The target is a ProQ/FinO domain-containing protein from Rhizobium fredii, possibly a single domain of it, with the sequence: MPTAKQRKSPTELFQLLSAKWPAAFNAVEPKPLKIGILRDIRAGQHEMSEEELERALRVHTKTGKYLVSIVAGAPRVDLKGNPSGEVSEADAAGAKGILGARMARE

The starting design is a 66-residue minibinder: SEEERRQRELRKLVRKFRRIQRKLRKKGFSEEEIKNILHGLMQNTRYIEPPDDEFVDEFFKELAKQ

Predicted complex (target, then binder):
Amino acid sequence: MPTAKQRKSPTELFQLLSAKWPAAFNAVEPKPLKIGILRDIRAGQHEMSEEELERALRVHTKTGKYLVSIVAGAPRVDLKGNPSGEVSEADAAGAKGILGARMARE
Amino acid sequence: SEEERRQRELRKLVRKFRRIQRKLRKKGFSEEEIKNILHGLMQNTRYIEPPDDEFVDEFFKELAKQ
Repeated sequence: MPTAKQRKSPTELFQLLSAKWPAAFNAVEPKPLKIGILRDIRAGQHEMSEEELERALRVHTKTGKYLVSIVAGAPRVDLKGNPSGEVSEADAAGAKGILGARMARE
Repeated sequence: SEEERRQRELRKLVRKFRRIQRKLRKKGFSEEEIKNILHGLMQNTRYIEPPDDEFVDEFFKELAKQ
């Protein structure tokens, strides 16, 4: 059977992630994600291709709401919502750099 | 081999970030601003295939050459 169906949008792909792991994926109040979380997603789901997962994560982690959540010392969450690392000063500085660049050039 | 794959990923990432540098320069960002933005983007991509610290160091050294 051919799979020539249209590609799902990043929003639709993120909704699938949010439905399966609501403790990790919330676009309204995003939490900093575990470093390397794609590896965990890949192990725990069978519906999305690697390309689809990468697209969903790239879009989500570049949003302003996500970048605002990247504050030094904030806990990162794994797929179950458990603490798994934390946001470093370097991560927070990078997020501020991206946000600042967007605001200055709007 | 693993080393060959590592070097291919390094070169691919350097090319990607050079395209971003060119876009930012055309928009008028300073080199200091671009450095900060690229560091943020590097950290932001670690959710997918997190490079080790040596890879990140090597990446920024290569980016500075090319």

The site comprises target residues L33 to L38, the helical surface from E54 to Y66, the strand residue R76, and a helix running from A90 to A104. The binder engages it chiefly through its second helix, where Y47 lies against target L33, I35, T61 and Y66, and I48 against target L38, E54 and R58. Every structure and binding outcome described here is computed, not measured.

The first step combines the binder loop mutation F29->V with N44->Q in the second helix, and predicted binding is essentially unchanged. The smaller valine loses the phenylalanine's contact with target A101, while Q44 still hydrogen bonds to target T61, through that residue's backbone. The starting design remains the incumbent, the best so far and the basis for the next step.

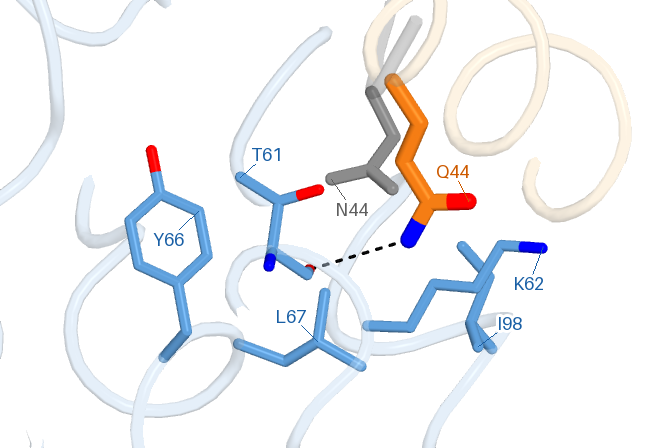
N44->Q beside target T61, K62 and Y66, with the old side chain gray, the new one orange and target residues blue. Throughout, dashed lines are the polar contacts of just the one model drawn; the text goes by what most predictions agree on, which may be fewer bonds.

Pairing Q43->R with I48->W in the second helix also has a neutral predicted effect, and neither is kept. R43 only grazes target D91, and the tryptophan settles against target L57 and T61 as the binder shifts. Binder R46 loses its hold on target I35 and G36, but new interactions, including a salt bridge from binder E49 to target R42, may compensate.

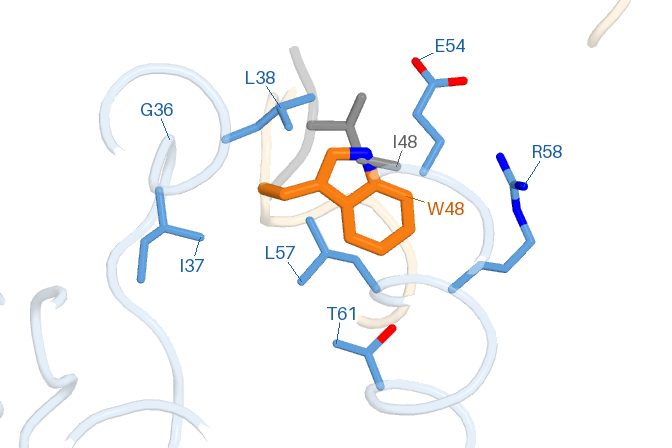
I48->W among target L38, E54, L57, R58 and T61.

With I48->V and the loop mutation P50->D, the design comes out about level in the prediction, leaving the incumbent in place. Originally I48 meets target L38, E54 and R58, and P50 meets target I35 and G36. The variant cannot be placed reliably, so the fate of these contacts is unknown.

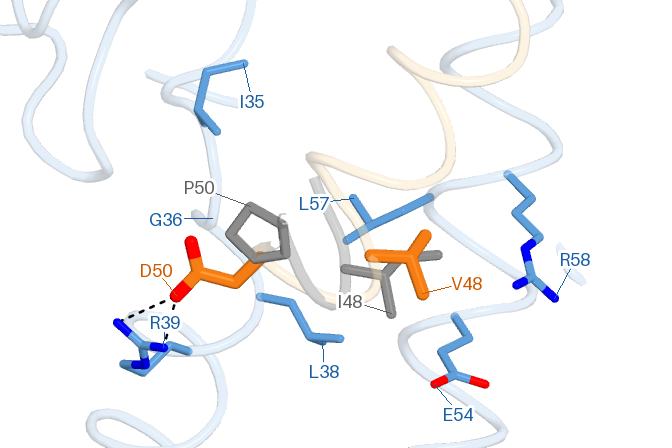
I48->V and P50->D with target I35, G36, L38, E54 and R58.

The second-helix mutations I37->Q and Q43->N are predicted to weaken binding. In the incumbent, binder I37 rests on target G97 and A101, a nonpolar patch that may suit an amide poorly. However, the variant's binding mode is uncertain, and the shorter side chain at position 43 could equally be responsible.

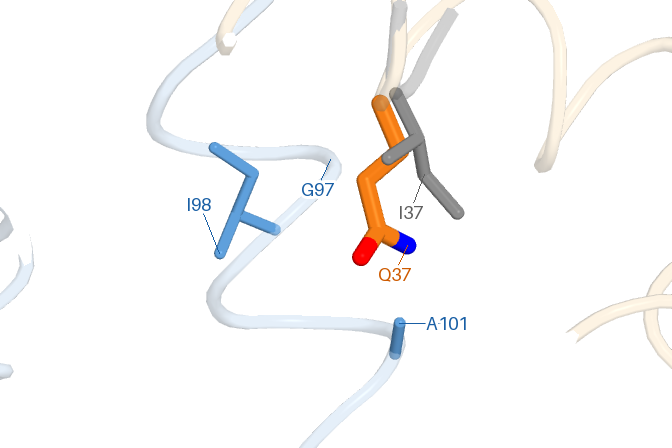
Binder I37->Q facing target G97, I98 and A101.

In the same helix, N36->D with T45->I is predicted to strengthen binding greatly. Where N36 only brushes target G94, D36 sits against target A93, while I45 gives up the threonine's marginal contact with target R58. Binder Q43 gains a hydrogen bond to target R76, and binder R46 a salt bridge to target D91. The helix may be better seated, though neither mutation can be credited alone. Both enter the incumbent.

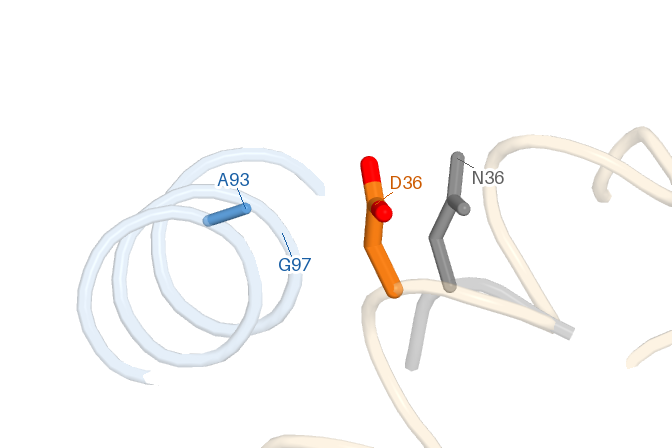
N36->D near target A93 and G97.

The next step, M42->L in the second helix, comes out behind in the prediction. Neither side chain contacts the target consistently. Binder Y47 loses its packing against target I35, so any influence is presumably indirect.

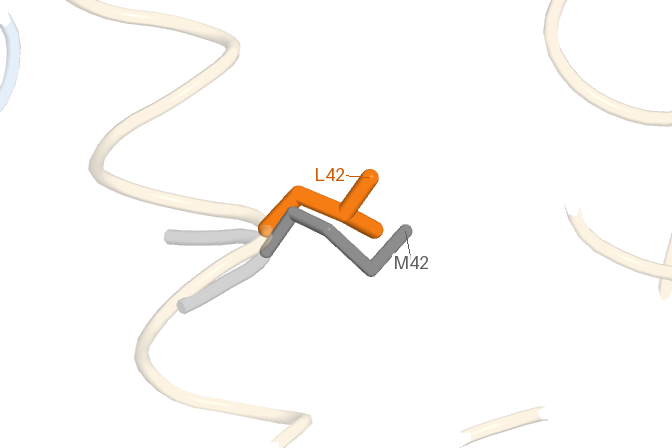
M42->L, with no target residue near enough to draw.

Combining the reversion D36->N with N44->S has a negative predicted effect. Position 36 loosens its contact with target A93, S44 remains as peripheral to target T61 and K62 as the asparagine, and binder Y47 again parts from target I35. This fits a preference for aspartate at position 36 without isolating it.

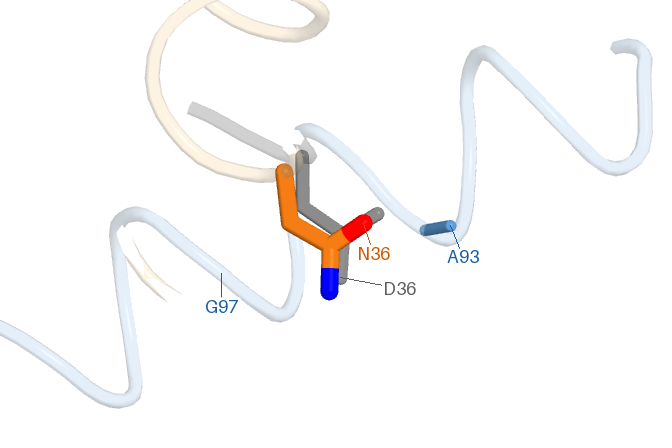
D36->N alongside target A93 and G97.

Q21->R, in the binder's first helix, is predicted to impair binding. The hydrogen bond between binder Q43 and target R76 disappears, but position 21 has no stable contact with the target in either form, and the connection is unexplained.

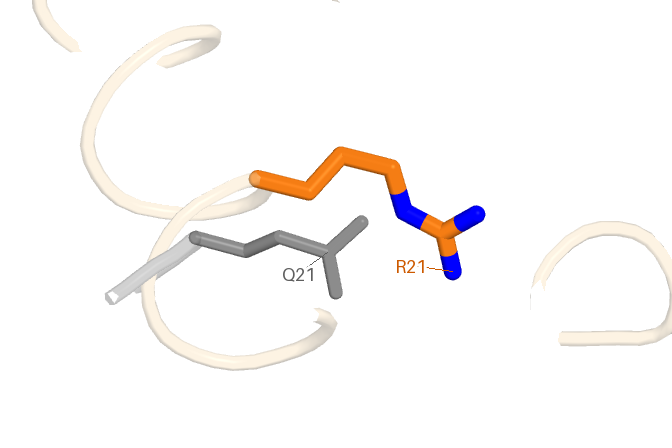
Q21->R, with no target residue in drawing range.

With P51->Y in the loop after the second helix, the design is predicted to bind far more tightly and becomes the incumbent. Neither proline nor tyrosine engages the target steadily. Elsewhere, binder I37 gains contact with target A101, and binder Q43 hydrogen bonds to the backbone of target D91, while the R46 salt bridge is lost and binder Y47 and P50 leave target I35. Removing a rigid proline may let the loop resettle, but these exchanges do not explain so large a gain.

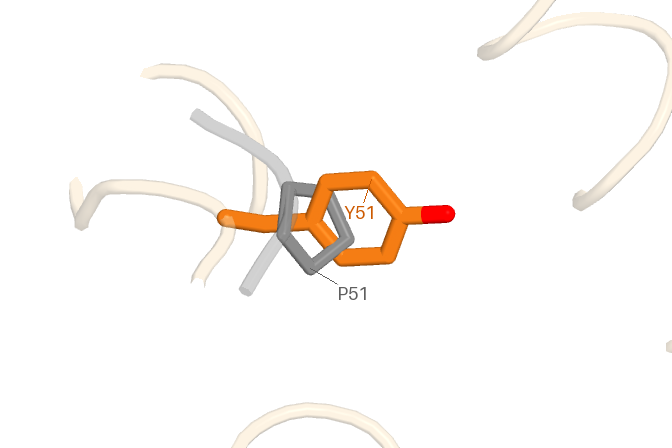
P51->Y, with no target residue close enough to show.

Truncation by I48->A is predicted to weaken binding. Alanine still touches target L38 but no longer reaches E54 or R58, and binder Q43 loses its bond to the target D91 backbone. New hydrogen bonds from binder N44 and Y47 apparently do not compensate. Position 48 seems to benefit from enough hydrophobic bulk to cover the aliphatic parts of those charged target residues.

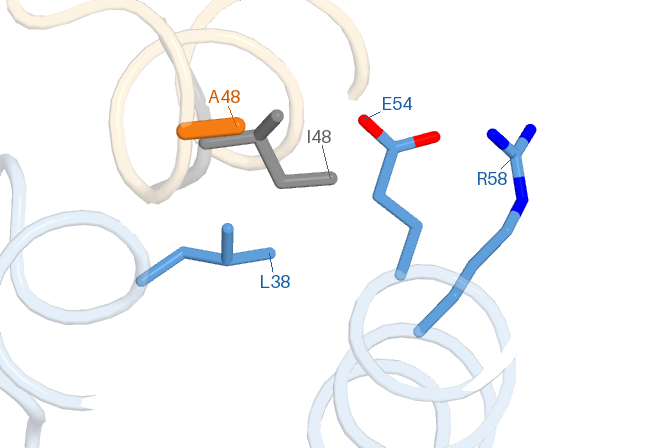
I48->A opposite target L38, E54 and R58.

The step combining Q43->N and Y47->I comes out far behind in the prediction. The incumbent's Y47 hydrogen bonds to target Y66 and R76, and its backbone pairs with target I37 and L38. Isoleucine retains nonpolar contact with target L33 and T61 but has no hydroxyl. N43 bonds to target D91 but not R76, so both positions release R76, a plausible cause of the decline.

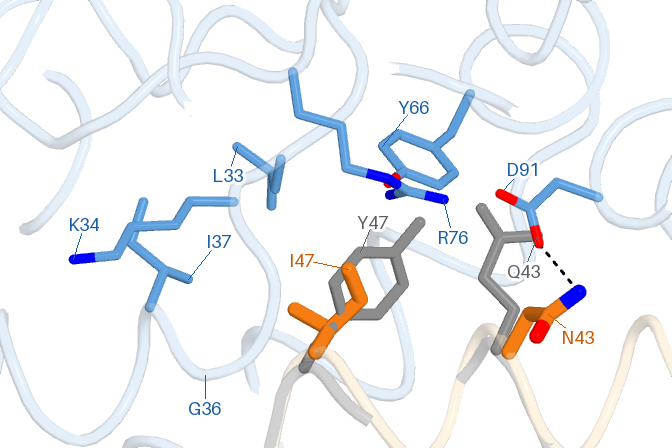
Y47->I and Q43->N with target L33, Y66, R76 and D91.

For R46->F together with Y47->G, the predicted effect is strongly negative. No dependable arrangement of the complex emerges. Glycine necessarily removes the ring that lies against target L33, T61 and Y66, and may destabilize the helix end, although replacing R46 beside target I35 could also contribute.

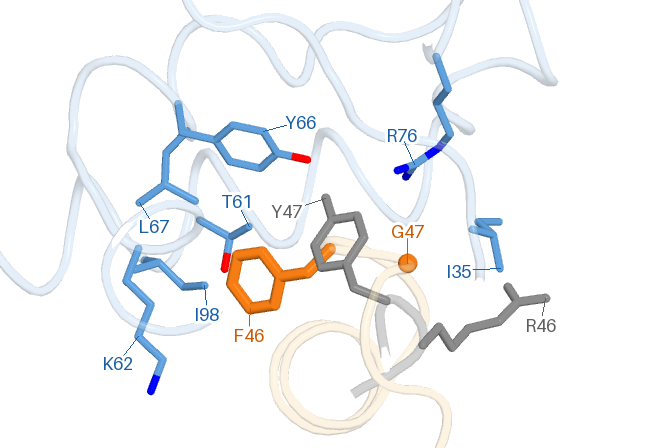
Y47->G and R46->F with target I35, T61, Y66 and R76.

The loop mutation G28->Y, paired with Y47->V, is predicted to impair binding. Y28 finds no lasting contact, where glycine just skims target R105. Valine keeps target L33 but loses T61, Y66 and R76, and binder Q43 also lets go of R76. Although binder H39 gains a hydrogen bond to target D91, the missing tyrosine at position 47 probably matters more.

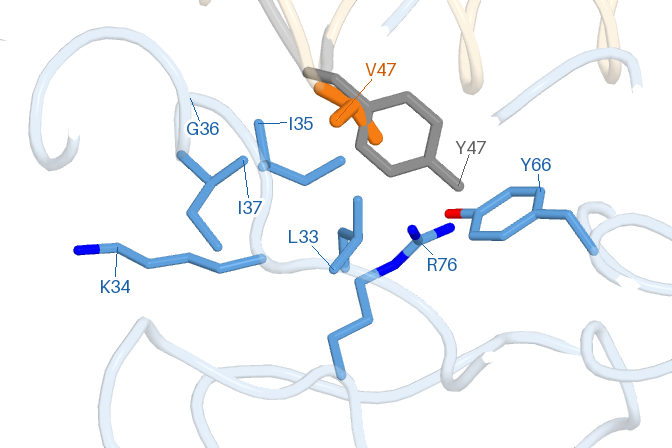
Y47->V near target L33, G36, I37, Y66 and R76.

A design carrying D36->E and Y47->W is predicted to bind much more weakly. Its placement is too uncertain to assign contacts. Tryptophan is aromatic but larger than tyrosine and lacks its hydroxyl, which suggests that a ring alone is insufficient, though lengthening the acid next to target A93 may share the blame.

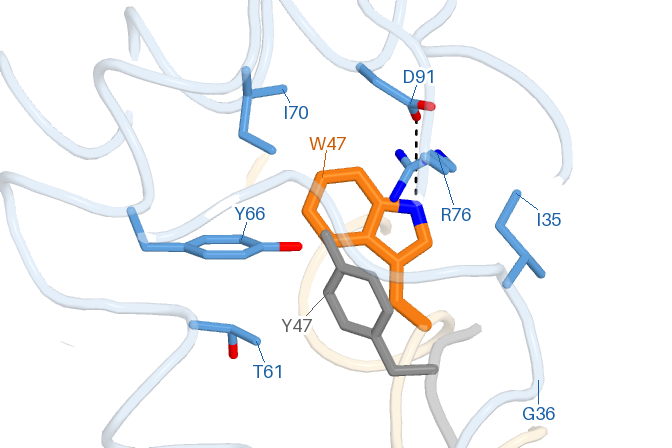
Y47->W amid target I35, T61, Y66, I70 and R76.

The loop mutation E49->D makes no appreciable difference to predicted binding and is not retained. Neither acid holds a persistent contact with the target here, consistent with tolerance of the shorter side chain.

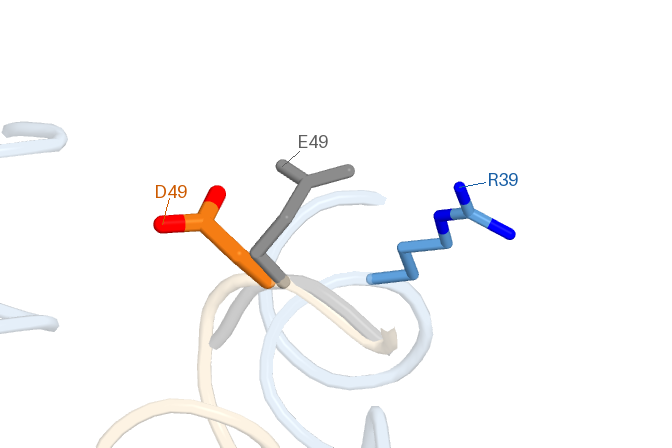
E49->D near target R39.

When Q21->R is combined with Q43->T, the predicted effect is positive, and both join the incumbent. R21 still has no regular partner on the target. T43 hydrogen bonds to target D91 and gives up R76. Binder H39 also bonds to D91, and binder L41 and Y47 gain packing against target I98 and I35 respectively, while binder I37 leaves target A101 and binder P50 leaves target G36. Because Q21->R alone is unfavorable in an earlier incumbent, threonine is the likelier contributor, but it is never tested separately.

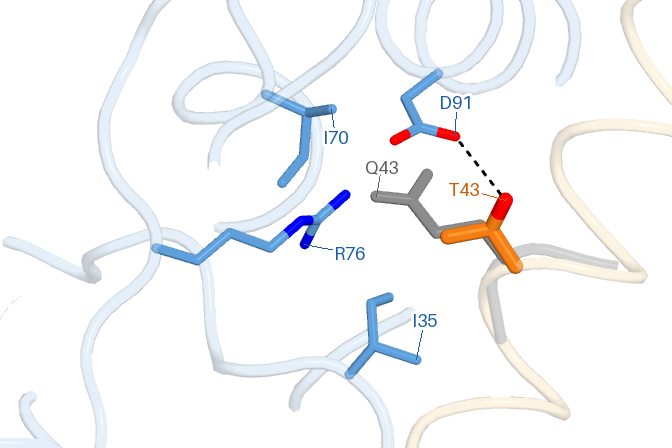
Q43->T with target I35, I70, R76 and D91.

This design, carrying Q21->R, N36->D, Q43->T, T45->I and P51->Y, is the best overall. Its complex is modelled with confidence, and it is predicted to bind far more tightly than the starting design. Its sequence is: SEEERRQRELRKLVRKFRRIRRKLRKKGFSEEEIKDILHGLMTNIRYIEPYDDEFVDEFFKELAKQ

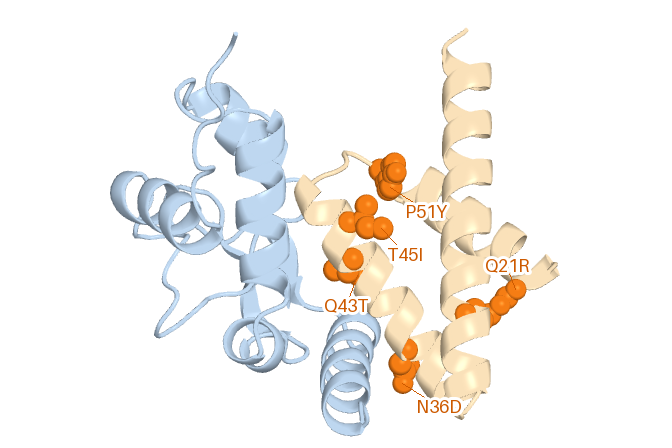
The whole final complex, with the target pale blue, the binder pale orange and side chains that differ from the start as orange spheres.

Against this target, the predictions favor an interface built around tyrosine at binder position 47, with its ring among target L33, I35, T61 and Y66 and its hydroxyl at Y66 and R76. The backbone of binder residues 46 and 47 pairs with target G36 to L38, and position 48 fares best with a hydrophobic side chain larger than alanine. Along the target helix from A90 to A104, the favored design offers polar H39 and T43 to target D91, aspartate at position 36 beside target A93, and nonpolar F29, I37 and L41 to the surface from target G97 to A104.

The predictions also favor tyrosine over proline at binder position 51 and methionine over leucine at 42, although neither position contacts the target steadily. They argue against truncating I48 to alanine and, on the evidence of paired mutations, against replacing Y47 or D36 or making binder I37 polar.